The target is the ribonuclease P protein component from a Flavobacteriales bacterium.

Target sequence: MFSFHKQERLNNKKRINKLFRSGKFFSQEPFQIYWLETKQEKNIIELLVSVPKKNIKFAVNRNIIKRMVKEAYRLNKKALQEQVNREKKSFSVAIIYMNNKIPSYLYVEKKIKLILERFTTII

Starting binder sequence: NDREERLADLARLAERKEELARRIRARELSPEERREAEQVIKDAGDMMEGGMAFLDEPGVLSAVVEGPFDGAVRLLEEALAAV

Folding the sequences together gives this model.
Amino acid sequence: MFSFHKQERLNNKKRINKLFRSGKFFSQEPFQIYWLETKQEKNIIELLVSVPKKNIKFAVNRNIIKRMVKEAYRLNKKALQEQVNREKKSFSVAIIYMNNKIPSYLYVEKKIKLILERFTTII
Amino acid sequence: NDREERLADLARLAERKEELARRIRARELSPEERREAEQVIKDAGDMMEGGMAFLDEPGVLSAVVEGPFDGAVRLLEEALAAV
């Protein structure tokens, strides 16, 4: 079963600050991605998913979108995690939803696949 | 106080970004150059909007100024210089 483990969650304040100060950026509409290679003993991708209140007013809807992104990530992360393991790298990643409409899961999964494919190319 | 200074920094950088975007758009560009310039301007705006999504996180304000806001301005400065 695919999962999103506790250690895959980016919640360390120091690493979040470093991600924004020093991280790299790209867009894949409707998402924006910040990412930074980190030094950790585990070969891990720590993920933070953000759905801004400015764009999606109600918390229930923000949580729906966050769950879609995390599900799409869980189901499609295998190749990227295997590459990260082989190269012995770790990353902090933030994925930000920028649209003001609730997307379908199929649309989210399509875009998350593109993000992950692009990420394997640029790391 | 430090918070007021960082908020002023955000406003100054947002205004600077808009000024740089106007200067880039004022340049005489080929259709391909104009498409690339508009993409860079969009990316810079997206960086600032993305950074603002995290202003509710405690202690992130300085990182948002120094990262995505400074970064967006530098991106446009480089684009303007590259003409």
């Amino acid at each position: 079963m695919f999962s999103f483990h506790k250690q895959e969650r980016l919640n360390n304040k120091k690493r979040i600050n470093k991600l924004f100060r020093s991280g790299k950026f790209f867009s894949q509409e409707p998402f924006q991605i910040y990412w930074l290679e980190t030094k950790q003993e585990k070969n891990i991708i720590e993920l933070l998913v953000s759905v801004p209140k400015k764009n999606i007013k109600f918390a229930v809807n923000r949580n729906i979108i966050k769950r879609m992104v995390k599900e799409a990530y869980r189901l499609n992360k295998k190749a990227l995690q295997e590459q990260v393991n082989r190269e012995k790298k770790s990353f902090s990643v933030a994925i930000i939803y920028m649209n003001n409409k609730i997307p379908s899961y199929l649309y989210v999964e399509k875009k998350i696949k593109l993000i992950l494919e692009r990420f394997t190319t640029i790391i | 106080n430090d918070r007021e200074e960082r908020l002023a920094d955000l406003a100054r950088l947002a205004e600077r970004k808009e000024e740089l975007a106007r200067r880039i758009r004022a340049r005489e560009l080929s259709p391909e150059e104009r498409r690339e310039a508009e993409q860079v301007i969009k990316d810079a705006g997206d960086m600032m909007e993305g950074g603002m999504a995290f202003l509710d996180e405690p202690g992130v304000l300085s990182a948002v100024v120094e990262g995505p806001f400074d970064g967006a301005v530098r991106l446009l400065e480089e684009a303007l210089a590259a003409v």

All structures and binding effects here are computed rather than measured, and may be mistaken.

## Mutant 1: P58E

The starting binder is the first parent, or best design so far. Its loop residue P58 only grazes target K13. Is P58E expected to increase affinity?

Result: No; a decrease is expected. The mutant has no reliable pose. Proline's rigidity may help shape the loop.

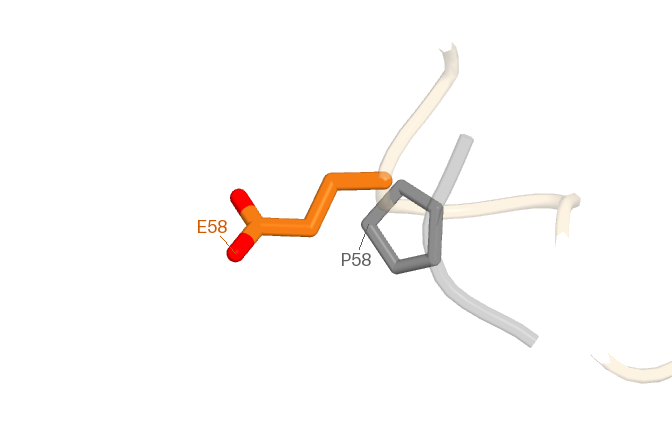
P58E overlaid on the parent's pose, with the old side chain gray, the new one orange and no target residue (blue elsewhere) near enough to draw. Throughout, dashed lines are the polar contacts of just the one model drawn; only those that persist from model to model count as bonds in the text.

## Mutant 2: E49R/F54Y

In binder helix 2, E49 forms a salt bridge with target K54 and touches M98, while F54 rests against target F20, L48, S50 and I96. Is E49R/F54Y predicted to bind more tightly than the parent?

Result: No, less tightly, and its placement is uncertain. Arginine may repel target K54, or tyrosine's hydroxyl may suit the largely nonpolar patch poorly.

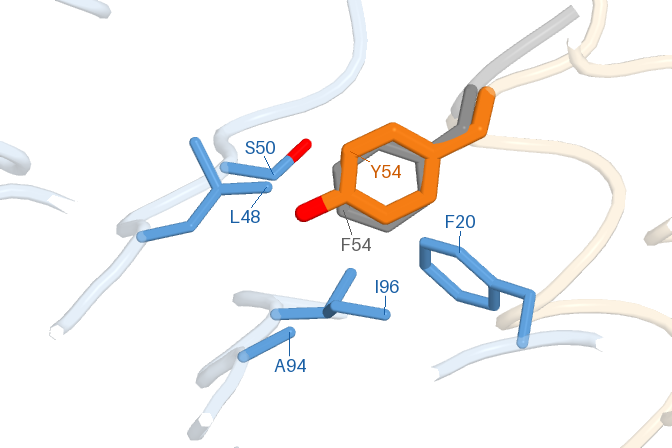
F54Y with target F20, L48, S50, A94 and I96.

## Mutant 3: A53W/P68K

Binder A53, in helix 2, touches target P52; P68, in helix 3, meets target F20 and Y34. Is A53W/P68K predicted to bind worse?

Result: Yes, far worse. No dependable pose emerges. Tryptophan's bulk or lysine's charge beside aromatic rings could be responsible.

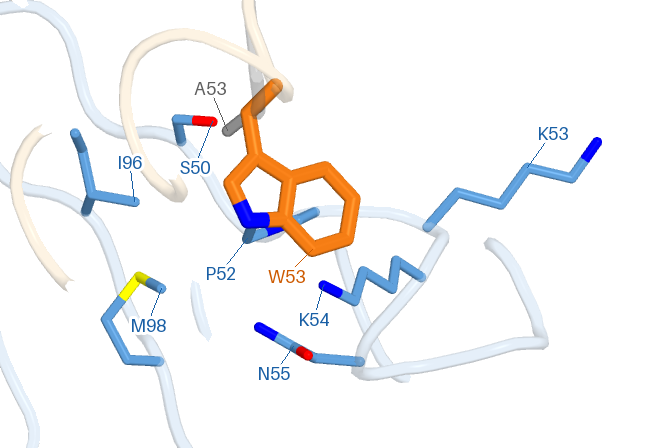
A53W overlaid on the parent's pose, near target P52, K53, K54 and M98.

## Mutant 4: S62K

S62, in binder helix 3, brushes target R21. Is S62K expected to raise affinity?

Result: No; a drop is expected. The binding mode is unclear, but lysine would plausibly repel the positively charged arginine.

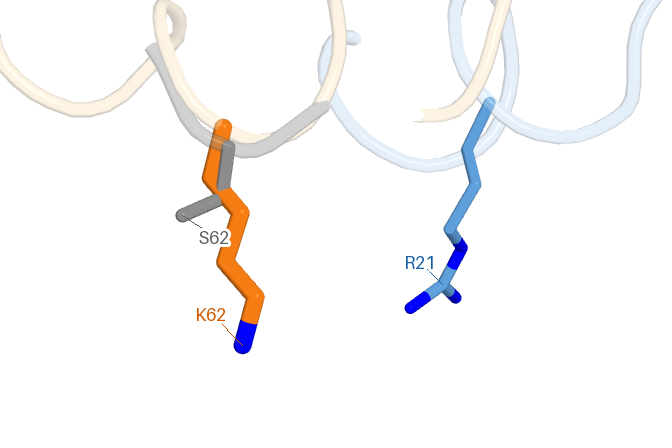
S62K beside target R21.

## Mutant 5: M47W/A53Y

In binder helix 2, M47 lies against target F25 and makes a backbone hydrogen bond to Y34, while A53 meets target P52. Does M47W/A53Y bind more tightly in the prediction?

Result: No, far less tightly, with no trustworthy pose. Both mutants with an aromatic at 53 fare badly, suggesting limited room, though neither tests that mutation alone.

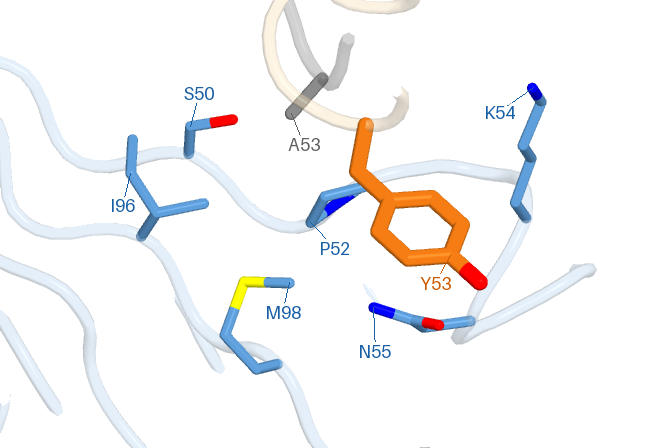
A53Y among target S50, P52, K54 and M98.

## Mutant 6: P68L

Binder P68 sits against target F20 and Y34. Is P68L expected to bind worse?

Result: No, far better, and it becomes the parent. L68 touches only target Y34, and the pose shifts. Binder D43, M47 and F54 gain packing against target F25, Y34 and P52, respectively. M47 loses its backbone hydrogen bond, and F54 leaves target L48 and S50. The gain may come from this overall reseating.

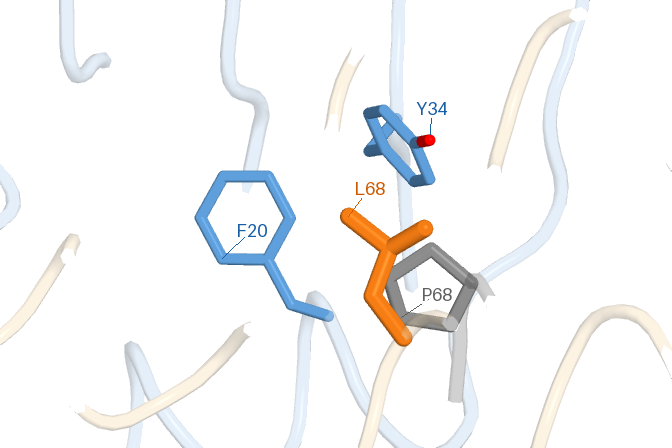
P68L with target F20 and Y34.

## Mutant 7: L68P/G71S

In binder helix 3, L68 contacts target Y34, and G71 scarcely reaches target R21. Is L68P/G71S expected to increase affinity?

Result: Yes, an increase is expected, making this the new parent. The restored P68 meets target F20 and Y34, and S71 hydrogen-bonds to the backbone of target F20 and R21. Binder L61 gains target K13 and I16, and F54 trades target F20 for S50, while binder E57 and V60 lose contacts. Only G71S now differs from the start, so serine accounts for the gain over that design, probably through its hydrogen bonds.

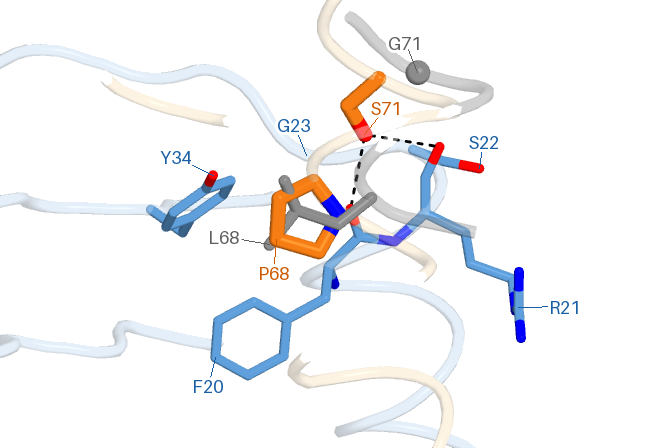
L68P/G71S with target F20, R21, S22, G23 and Y34.

## Mutant 8: S71L

Binder S71 bonds to the target backbone at F20 and R21. Is S71L modelled to bind more tightly than the parent?

Result: No, far less tightly. The mutant cannot be placed reliably. Leucine lacks a hydroxyl and probably crowds the backbone that serine approaches.

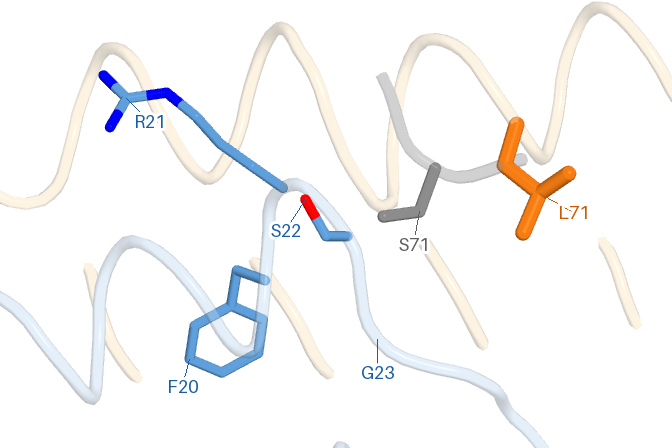
S71L beside target F20, R21, S22 and G23.

## Mutant 9: R74W

R74, in binder helix 3, hydrogen-bonds to the backbone of target R21, S22 and G23 and leans on S22. Is R74W predicted to bind worse?

Result: Yes, worse. W74 makes no lasting target contact. Tryptophan probably cannot match arginine's reach toward the carbonyls exposed where the target helix ends.

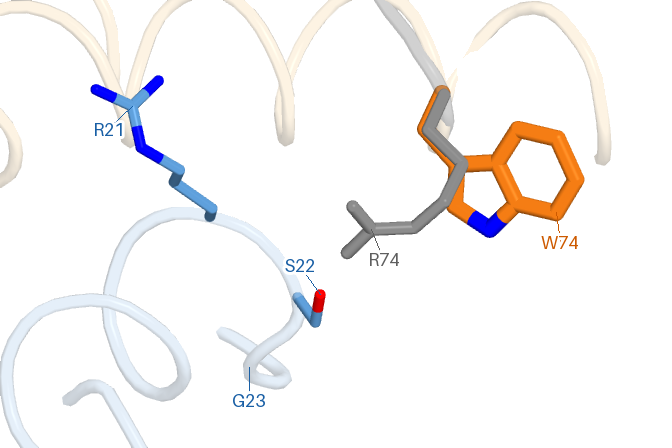
R74W with target R21, S22 and G23.

## Mutant 10: D43N/E57S

D43, in binder helix 2, touches target F25. Binder loop residue E57 lies along target K53 and bonds to its backbone. Is D43N/E57S expected to improve affinity?

Result: No; a large decrease is expected, and the pose is unresolved. Both mutations remove negative charge, which may matter against this lysine-rich target, but their effects cannot be separated.

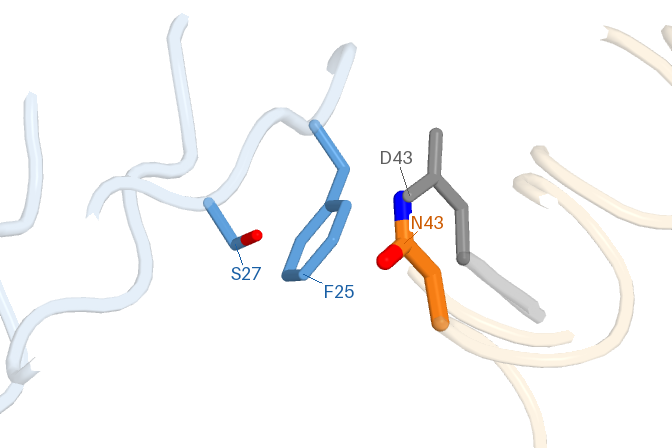
D43N overlaid on the parent's pose, with target F25 and S27.

## Mutant 11: M47L

Binder M47 nestles against target F25 and Y34. Is M47L predicted to bind more tightly?

Result: No, about as tightly, so the parent stays. L47 keeps both aromatic partners, suggesting that another aliphatic side chain suffices. Binder D46 and S62 gain hydrogen bonds to target S27 and R21, respectively. Binder P68 and S71 lose target F20, and D70 loses its salt bridge to target R21.

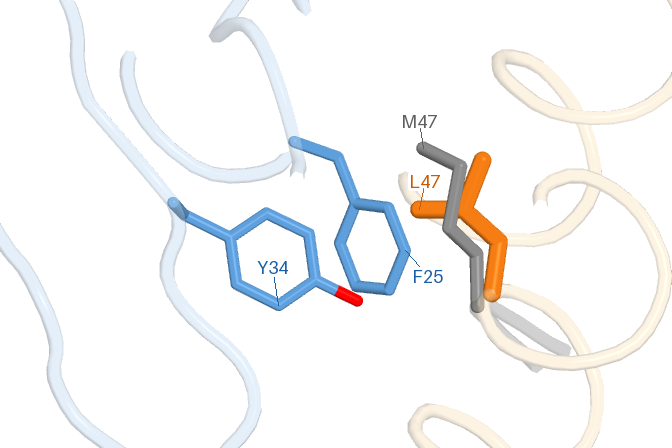
M47L with target F25 and Y34.

## Mutant 12: P68Y/R74K

Binder P68 contacts target F20 and Y34, while R74 bonds to the target backbone from R21 to G23. Is P68Y/R74K expected to bind worse?

Result: Yes, far worse, without a credible pose. Tyrosine may be too large where proline and leucine fit, or lysine may fail to replace arginine's hydrogen bonds.

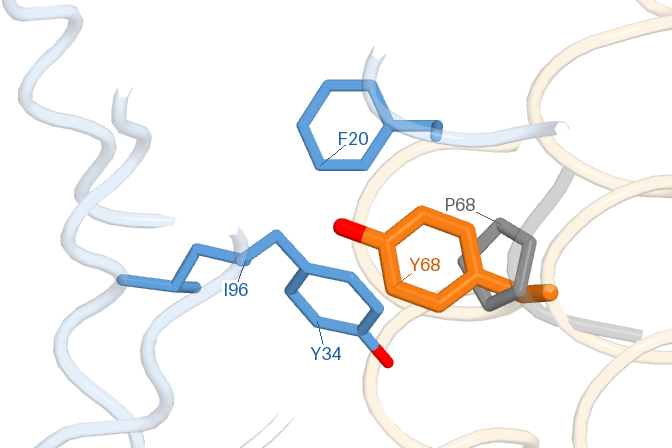
P68Y with target F20, Y34 and I96.

## Mutant 13: F54L

Binder F54 now covers target S50, V51, P52 and I96. Is F54L expected to increase affinity?

Result: No; a steep decrease is expected. L54 touches target F20, Y34 and I96, while binder E57 and L61 lose their packing against the target. The broad aromatic ring may seat the binder so that its neighbouring loop can engage.

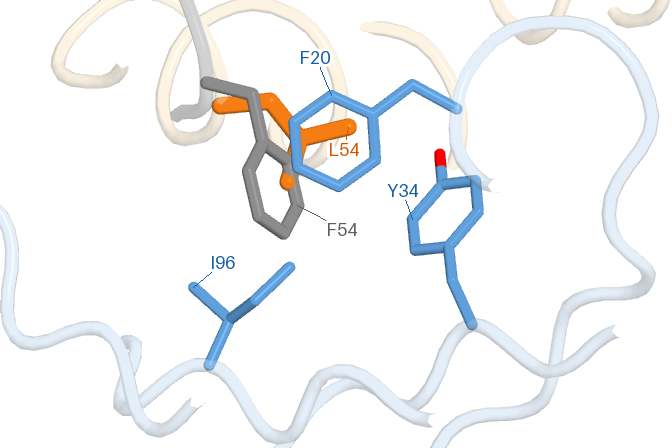
F54L with target F20, Y34 and I96, the parent overlaid on the mutant's pose.

## Mutant 14: E49R/G50K

In binder helix 2, E49 now only skims target M98, and G50 lightly touches target Q32 and M98. Does E49R/G50K bind more tightly in the model?

Result: No, far less tightly. Its position on the target is uncertain. Added positive charge may repel the target, or position 50 may lack room for a side chain.

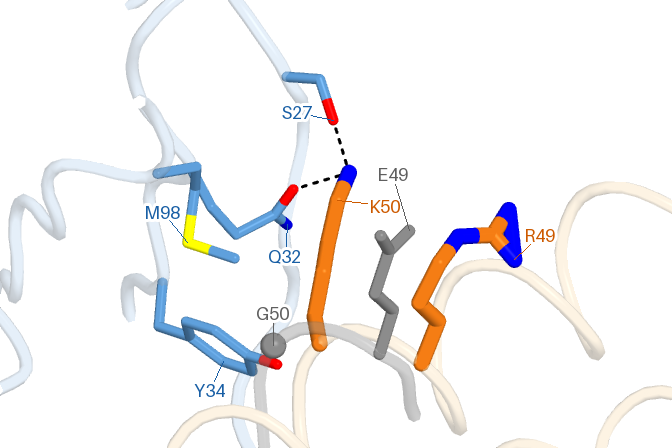
E49R/G50K with target S27, Q32, Y34 and M98.

## Mutant 15: L61S

Binder loop residue L61 rests on target K13 and I16. Is L61S predicted to bind worse?

Result: No, about equally, and the parent is kept. S61 hydrogen-bonds to target N17, perhaps offsetting the lost packing. Binder E66 and D70 lose their salt bridges to target R21, and S71 its bond to target F20, so these appear dispensable here.

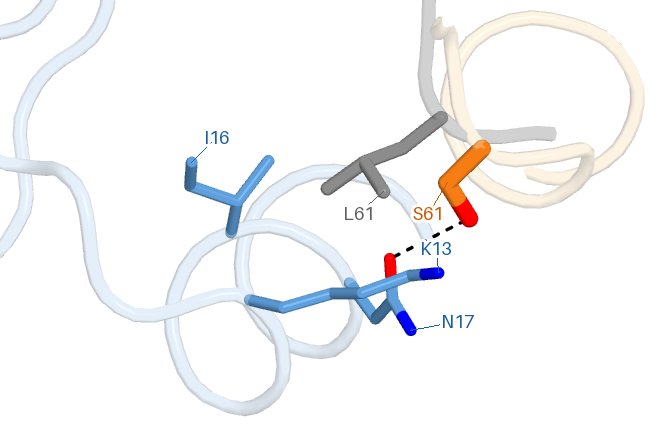
L61S with target K13, I16 and N17.

## Mutant 16: A63R/E66Q

In binder helix 3, A63 touches target N17, and E66 forms a salt bridge with target R21. Is A63R/E66Q expected to raise affinity?

Result: No; a large drop is expected. Neither new residue holds a stable target contact. Packing rearranges elsewhere, with gains at binder E49, F54 and V64 and losses at M47, E57 and L61. Extra bulk or a more positive charge near target K13 and R21 may be the cause.

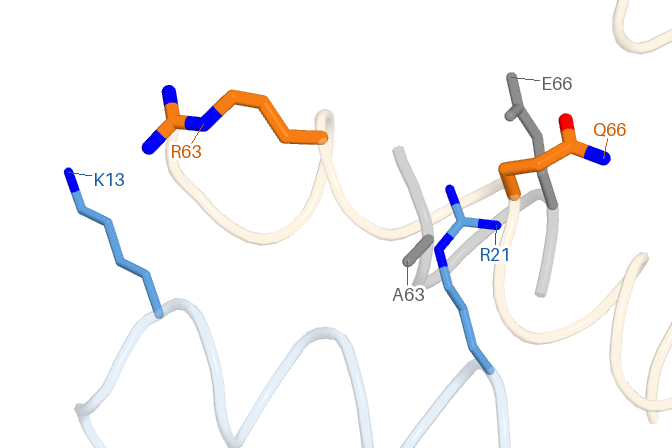
A63R/E66Q with target K13 and R21, the parent overlaid on the mutant's pose.

## What does this target want from a binder?

The best design is mutant 7, which differs from the start only by G71S and is predicted to bind far better, with a confidently modelled interface.

Final sequence: NDREERLADLARLAERKEELARRIRARELSPEERREAEQVIKDAGDMMEGGMAFLDEPGVLSAVVEGPFDSAVRLLEEALAAV

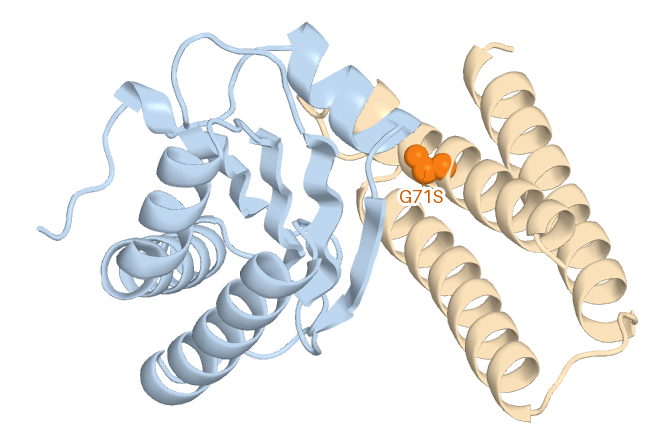
The final complex, with the target pale blue, the binder pale orange and the G71S side chain as orange spheres.

The predictions favor hydrogen bonds to the target backbone from F20 to G23, supplied by a small serine at binder position 71 and an arginine at 74. They also favor nonpolar packing: phenylalanine at 54 against target P52 and I96, methionine or leucine at 47 against target F25 and Y34, and proline or leucine at 68 against target Y34. Leucine at 68 scores well with G71 but is untested with S71. Binder position 61 accepts leucine or serine.

The predictions disfavor leucine at binder position 54 or 71, tryptophan at 74, glutamate at 58 and lysine at 62. Paired mutations suggest, less firmly, keeping binder positions 50, 53 and 63 small, retaining acidic residues such as D43 and E57, and avoiding added positive charge opposite this basic surface.